Computed effects of sequential side-chain replacements in a two-helix minibinder against a DUF126 domain-containing protein

The target is a bacterial DUF126 domain-containing protein, and the sequence shown may be a single domain of it.

Target sequence: MMKAKVLFAAQAEGEVMVLDDWLSFGGGLDPESGLISDQSHPQVNCSITGKILVLPGVRGSAGSPSTLAESLRLRTGPGAVILLEAETSSLAAAFVAKELYQIRIPVLLMTKIDYDGMRNGQLVRIEESGSIVRLQS

Starting binder sequence: DEDELYEIFDEMLTEVLRILRKILYKSMRSSKGKKSSREREDRFLLLFINLFSRLTNFVYNLFEEEKEDA

Nothing described here has been checked at the bench; the structures and the effects of every replacement alike are the output of computational models.

The first variant carries Arg18Leu/Leu20Tyr, both in the binder's helix 1. In the starting design, Arg18 lies against the target's Ala62 and Pro65, while Leu20 only grazes the target's Leu100. The variant is far inferior by the score, and the starting design remains the running best. The model no longer settles on a reliable placement of the binder, so no new contacts can be read. One plausible reason is the loss of the positive charge at position 18, but the two replacements cannot be separated.

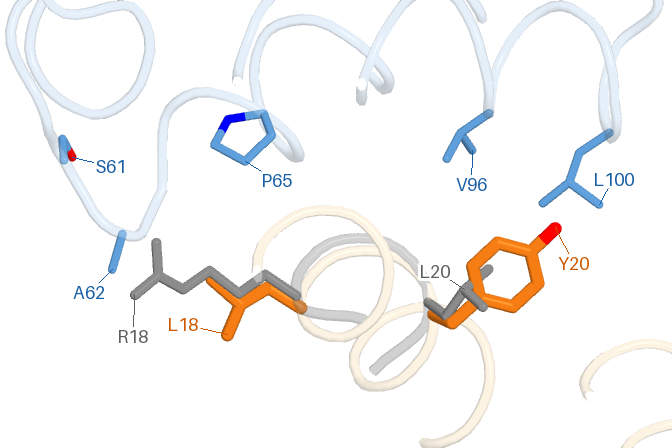
Arg18Leu/Leu20Tyr, with the old side chains in gray, the new ones in orange and the target's Ser61, Ala62, Pro65, Val96 and Leu100 in blue. Throughout, dashed lines are the polar contacts of just the one model drawn; the discussion ignores those that don't recur across predictions.

The next variant, again built on the starting design, combines Met12Gln/Lys22Asp in helix 1. Met12 rests on the target's Leu91 and Ala92, two nonpolar helix residues, and Lys22 touches the target's Ser66. Predicted affinity falls sharply, and the running best is unchanged. The binder again has no dependable modelled position. Glutamine probably suits the nonpolar patch under position 12 less well than methionine does, though Lys22Asp may also contribute.

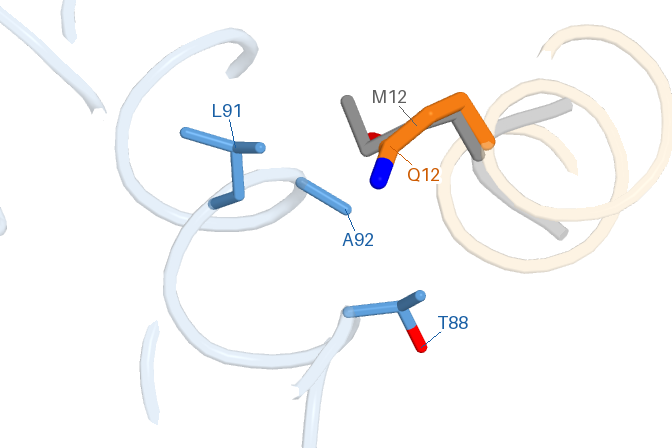
Met12Gln beside the target's Thr88, Leu91 and Ala92.

Met12Phe is then made alone, so its effect can be read directly. The methionine it replaces sits on Leu91 and Ala92 of the target. The replacement is predicted to be severely damaging, and the starting design is kept. No trustworthy pose emerges for Phe12. Since phenylalanine is also nonpolar, polarity cannot be the cause; its bulkier, more rigid ring may simply fit this spot less well than the flexible methionine chain.

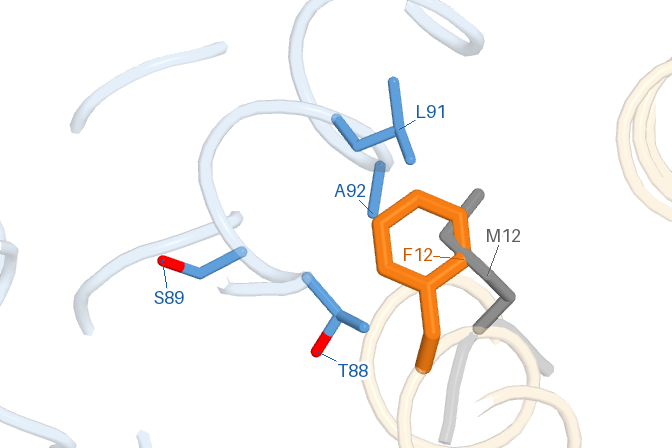
Met12Phe, with the variant laid onto the earlier design's pose, beside the target's Thr88, Ser89, Leu91 and Ala92.

Glu15Gln, another single replacement, lies one helical turn further along. Glu15 contacts Pro65, Thr88, Ser89 and Ala92 of the target and hydrogen-bonds to Thr88. The variant is expected to be a stronger binder, and it becomes the running best. Gln15 reproduces every one of those contacts, including the hydrogen bond, so the contact pattern does not account for the gain. A possible explanation is that glutamine keeps the polar interaction without placing a negative charge against a largely uncharged surface.

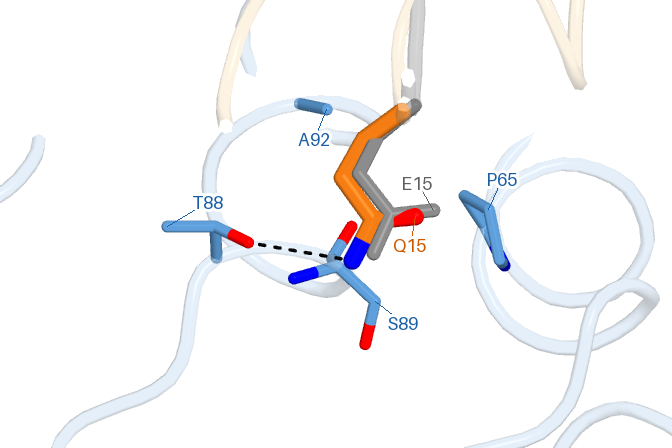
Glu15Gln beside the target's Pro65, Thr88, Ser89 and Ala92.

On the Gln15 background, the next variant joins Glu11Lys/Leu20Gly. Glu11 touches the target's Thr88, and Leu20 has only a marginal contact with Leu100. By the score this variant is far inferior, and the Gln15 design stays in place. Lys11 still reaches Thr88, whereas Gly20 has no lasting contact with the target. So little changes at the interface that the contacts do not explain the size of the loss. Glycine tends to loosen helices, which may matter here, but the charge reversal at position 11 cannot be excluded.

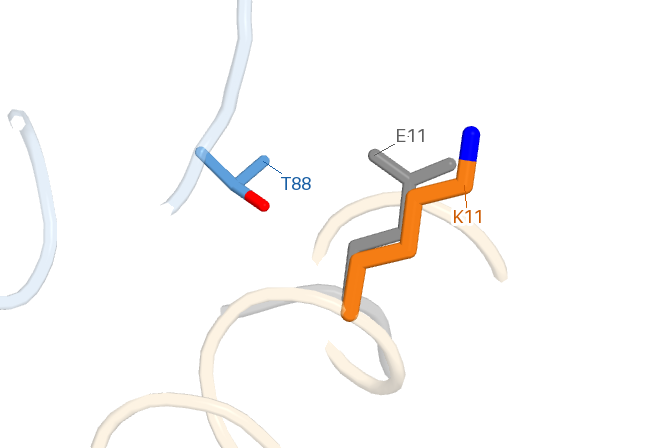
Glu11Lys beside the target's Thr88.

Glu11Asp/Asn50Tyr follows, with one replacement in each binder helix. Glu11 lies against Thr88 of the target; Asn50, in helix 2, has no steady target contact. This variant is predicted to be advantageous and replaces the running best. Asp11 keeps the Thr88 contact, and Tyr50 gains a hydrogen bond to the target's Glu99. That new bond is the clearest visible change and may underlie the improvement, although the pair was not tested apart.

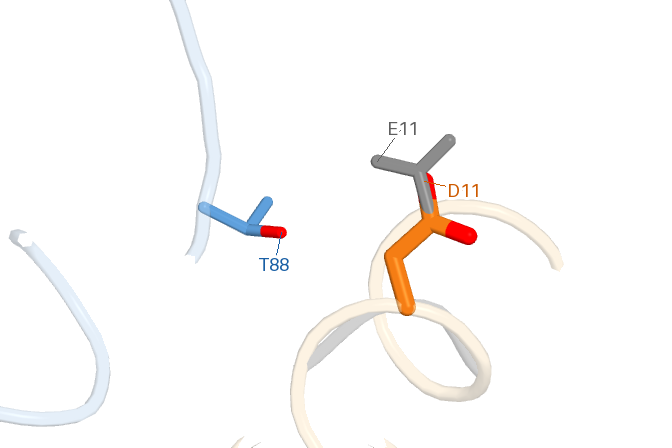
Glu11Asp beside the target's Thr88.

The following variant, Ile19Leu/Leu55Trp, alters two nonpolar residues. Ile19, in helix 1, is surrounded by the target's Pro65, Ser66, Ala69, Ala92 and Val96; Leu55, in helix 2, meets Phe95. Predicted affinity drops by a large margin, so the Asp11/Tyr50 design is retained. The binder's placement becomes uncertain, leaving no contacts to compare. Both new side chains are nonpolar, so a mismatch of shape or size seems likelier than one of polarity, and either position could be responsible.

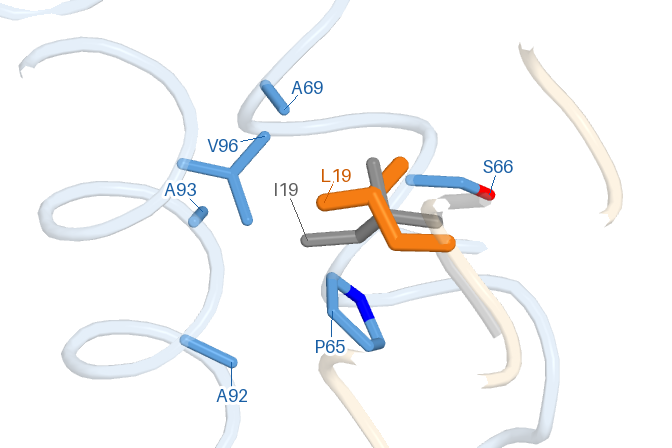
Ile19Leu beside the target's Pro65, Ser66, Ala69, Ala92, Ala93 and Val96.

Met12Phe/Leu51Asp is made next. In the running best, Met12 now reaches Thr88 as well as Leu91 and Ala92, and Leu51 of helix 2 lies against the target's Glu99 and Leu100. The pair is predicted to be strongly damaging and is not carried forward. It has no confidently modelled pose. Met12Phe alone was similarly harmful in the starting design, so it may account for much of the loss. Asp51 would also bring a negative charge close to Glu99, which is probably unfavorable.

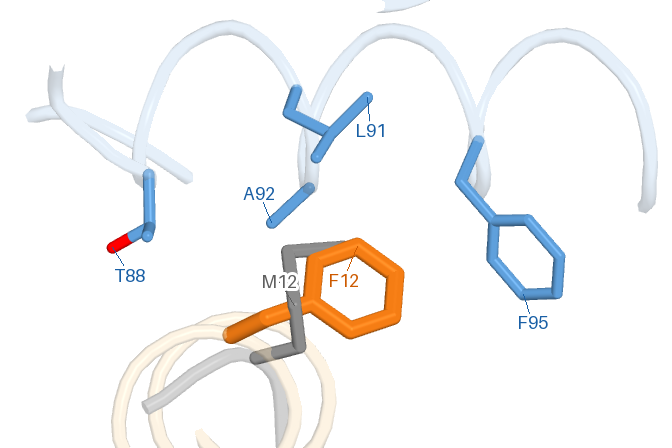
Met12Phe beside the target's Thr88, Leu91, Ala92 and Phe95.

In Ser31Glu/Leu55Phe, Ser31 of helix 1 has no lasting target contact, while Leu55 touches Phe95. The variant is expected to be a much weaker binder, and the running best stands. Glu31 remains free of the target and Phe55 still meets Phe95. Elsewhere, Asp11 gains a hydrogen bond to Thr88, but the binder's Val16 loses its contact with Phe95. The larger Phe55 may disturb the packing around Phe95, although the changes are too modest to prove it.

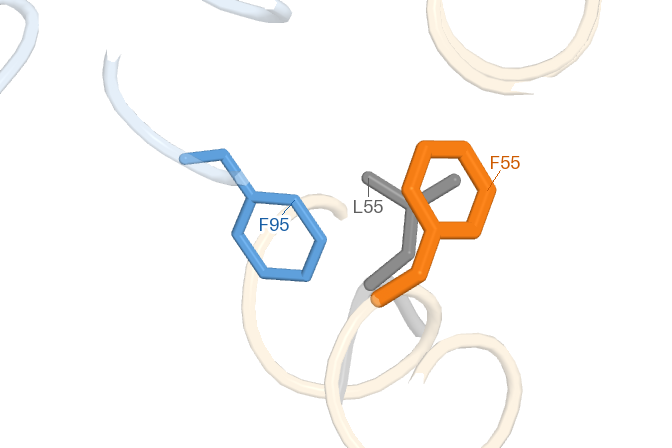
Leu55Phe beside the target's Phe95.

Ile19Thr/Glu66Trp changes both helices. Ile19 holds the same five target residues as before, and Glu66, in helix 2, forms a salt bridge with the target's Lys5. The result is far inferior by the score, and the running best is unaltered. Thr19 keeps only Ser66 and Val96, losing Pro65, Ala69 and Ala92. Trp66 lies over Lys5 and Leu7 but gives up the salt bridge. Nearby, Val16 gains Ala92, Gln15 loses its packing against Thr88, and Arg18 loses Pro65. The smaller, more polar threonine probably fills the nonpolar site less well, with Glu66Trp a possible second cause.

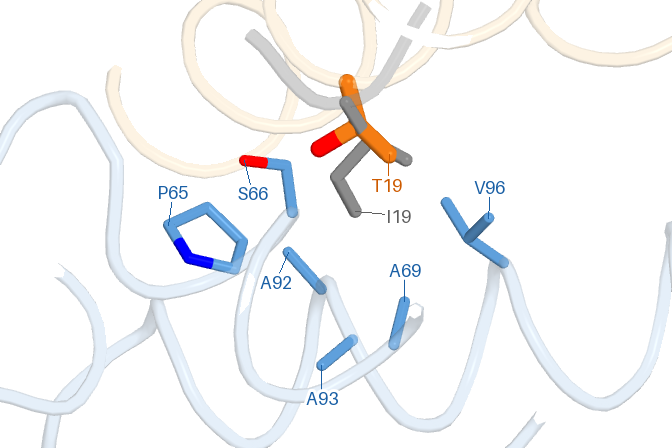
Ile19Thr beside the target's Pro65, Ser66, Ala69, Ala92, Ala93 and Val96.

Leu20Gly is now tested by itself. In the running best, Leu20 makes no steady contact with the target. Even so, the replacement is predicted to be heavily damaging and is set aside. Gly20 is equally free of target contacts, so the interface offers no explanation. The loss may instead come from within the binder, where glycine makes a helix more flexible and removes a nonpolar side chain.

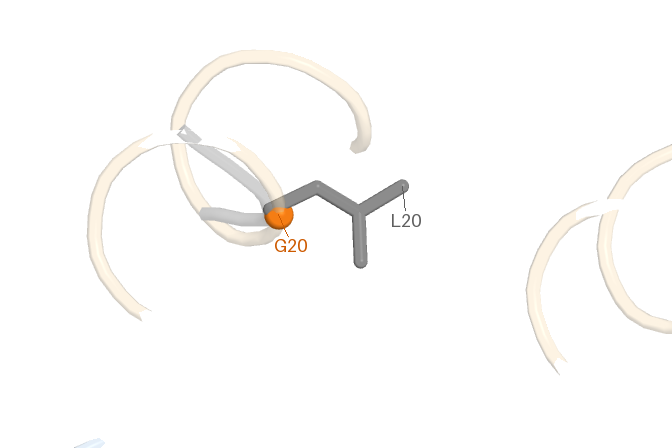
Leu20Gly, with no target residue close enough to be drawn.

Gln15Val/Arg54Tyr comes next. Gln15 contacts Pro65, Thr88, Ser89 and Ala92 and hydrogen-bonds to Thr88. Arg54, in helix 2, lies along Phe95 and Glu99 and forms a salt bridge with Glu99, despite the like charge of nearby Lys98. Predicted affinity falls steeply, and the design with Gln15 and Arg54 is kept. No reliable pose is available. Valine cannot make the side-chain hydrogen bond, and tyrosine cannot replace the salt bridge; either loss, or both, could matter.

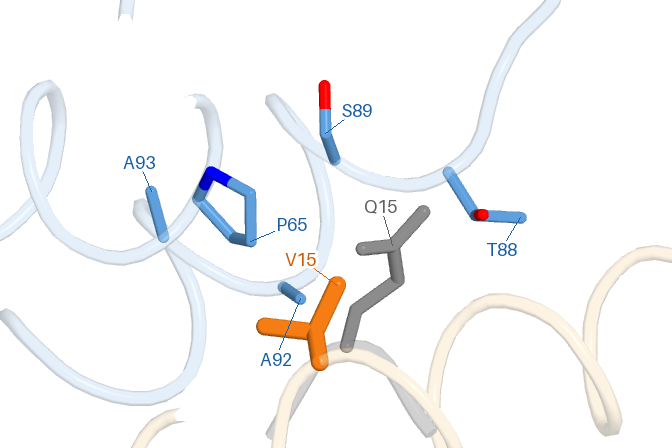
Gln15Val, with the variant laid onto the earlier design's pose, beside the target's Pro65, Thr88, Ser89, Ala92 and Ala93.

Lys26Arg/Ser27Glu affects two neighbors in helix 1. Lys26 forms a salt bridge with the target's Glu70 while sitting near the like-charged Arg73; Ser27 makes no steady contact. The variant is superior by the score and becomes the running best. Arg26 preserves the salt bridge and also lies against both Glu70 and Arg73, still close to the latter's positive charge. Glu27 does not contact the target. The broader contact of Arg26 is a likely source of the gain, but any share from Glu27 is unresolved.

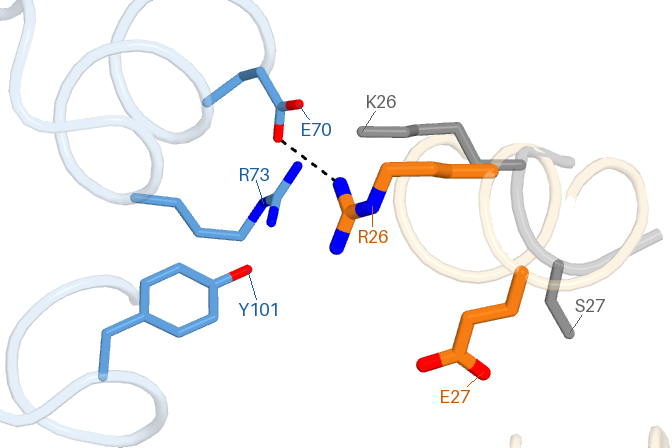
Lys26Arg/Ser27Glu beside the target's Glu70, Arg73 and Tyr101.

On this updated background, Leu55Phe/Thr56Ala is examined. Leu55 touches Phe95, and Thr56 has no lasting target contact. The pair is predicted to be severely damaging, so Leu55 and Thr56 remain. Phe55 retains Phe95 and Ala56 touches nothing on the target, but Val16 again loses Phe95. Arg54 also moves out of range of Lys98, which should relieve repulsion rather than cause harm. The extra bulk of Phe55 is a reasonable suspect.

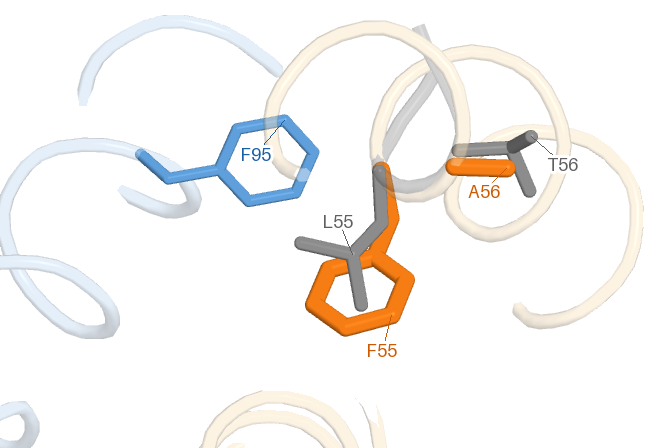
Leu55Phe/Thr56Ala beside the target's Phe95.

Leu55Phe alone removes the ambiguity of its partners. The starting contact is the same, Leu55 against Phe95. The single replacement is expected to give a far weaker binder, and the running best does not change. Phe55 still meets Phe95, Val16 gains Ala92, and Tyr50 gains a hydrogen bond to the backbone of Glu99, while Arg54 again leaves Lys98. These contacts look no poorer than before, so they do not explain the loss; a poor fit of the larger ring remains only a possibility.

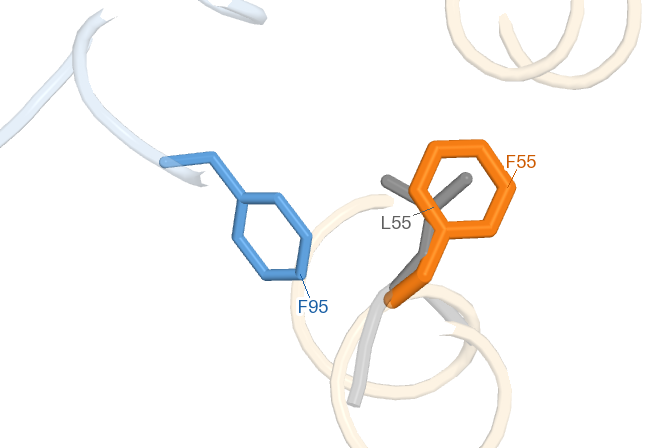
Leu55Phe alone beside the target's Phe95.

Met12Gln/Ile23Leu returns to helix 1. Met12 covers Thr88, Leu91 and Ala92, and Ile23 makes slight contact with Leu100 and Tyr101. The variant is far inferior by the score and is not adopted. Gln12 forms a hydrogen bond to the backbone of Thr88 but loses its packing against all three residues; Leu23 keeps the same slight contacts. The added hydrogen bond apparently does not compensate for the lost nonpolar contact.

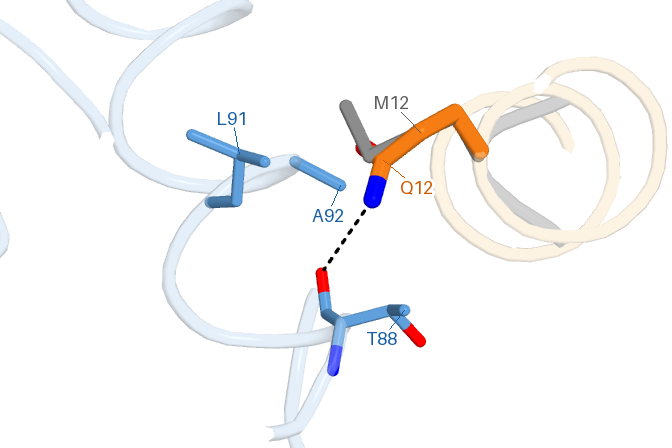
Met12Gln beside the target's Thr88, Leu91 and Ala92.

Arg18Glu/Ile23Leu pairs the same change at position 23 with a charge reversal. Arg18 lies against Ala62 and Pro65, and Ile23 again makes only slight contact with Leu100 and Tyr101. The variant is inferior by the score, by a clear but smaller margin, and the running best is retained. Glu18 hydrogen-bonds to the backbone of Gly63 and touches Gly63 and Pro65, but no longer Ala62. Leu23 is unchanged in its contacts, and Arg26 loses its packing against Arg73. The contacts are mixed and do not single out a cause.

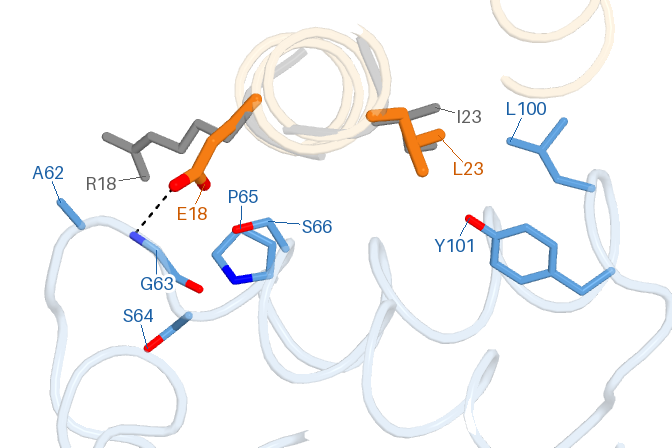
Arg18Glu/Ile23Leu beside the target's Ala62, Gly63, Ser64, Pro65, Ser66, Leu100 and Tyr101.

The overall best design therefore carries Glu11Asp, Glu15Gln, Lys26Arg, Ser27Glu and Asn50Tyr, and it is predicted to be far superior to the starting design.

Final binder sequence: DEDELYEIFDDMLTQVLRILRKILYREMRSSKGKKSSREREDRFLLLFIYLFSRLTNFVYNLFEEEKEDA

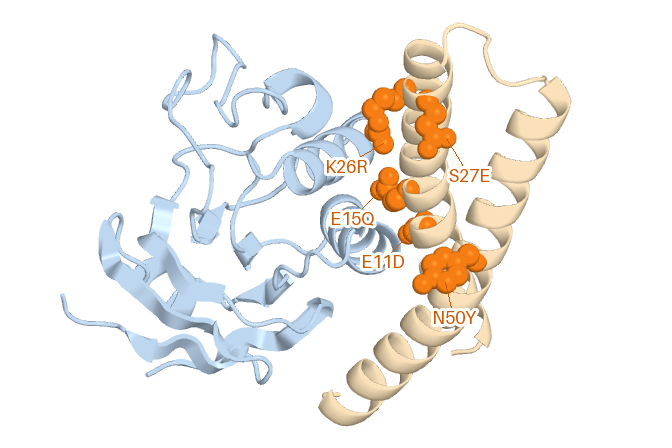
The whole final complex, with the target in pale blue, the binder in pale orange and the side chains that differ from the start as orange spheres.

Taken together, the predictions favor a binder whose helix 1 presents nonpolar side chains of well-matched shape to the target's Pro65, Ala69, Leu91, Ala92 and Val96. Methionine is preferred at position 12: phenylalanine fails there alone, and glutamine fails in both pairs tested. Isoleucine is the best choice seen at position 19, although leucine and threonine were tried only with partners. At position 15, a neutral side chain that can hydrogen-bond to Thr88 is favored, with glutamine ahead of glutamate. Around the target's charged residues, the models favor arginine at position 26 facing Glu70, and arginine at position 54 paired with Glu99, though neither was isolated. Tyrosine at position 50 adds a plausible polar contact with Glu99.

In helix 2, leucine at position 55 suits Phe95 better than phenylalanine, which is damaging even alone. What to avoid is therefore not just polarity in the nonpolar patch, but also added bulk where the fit is already close. Leu20 deserves equal care: it has almost no target contact, yet its replacement by glycine alone is predicted to be very costly. Retaining Arg18 is also favored, with the caution that both of its replacements were tested in pairs.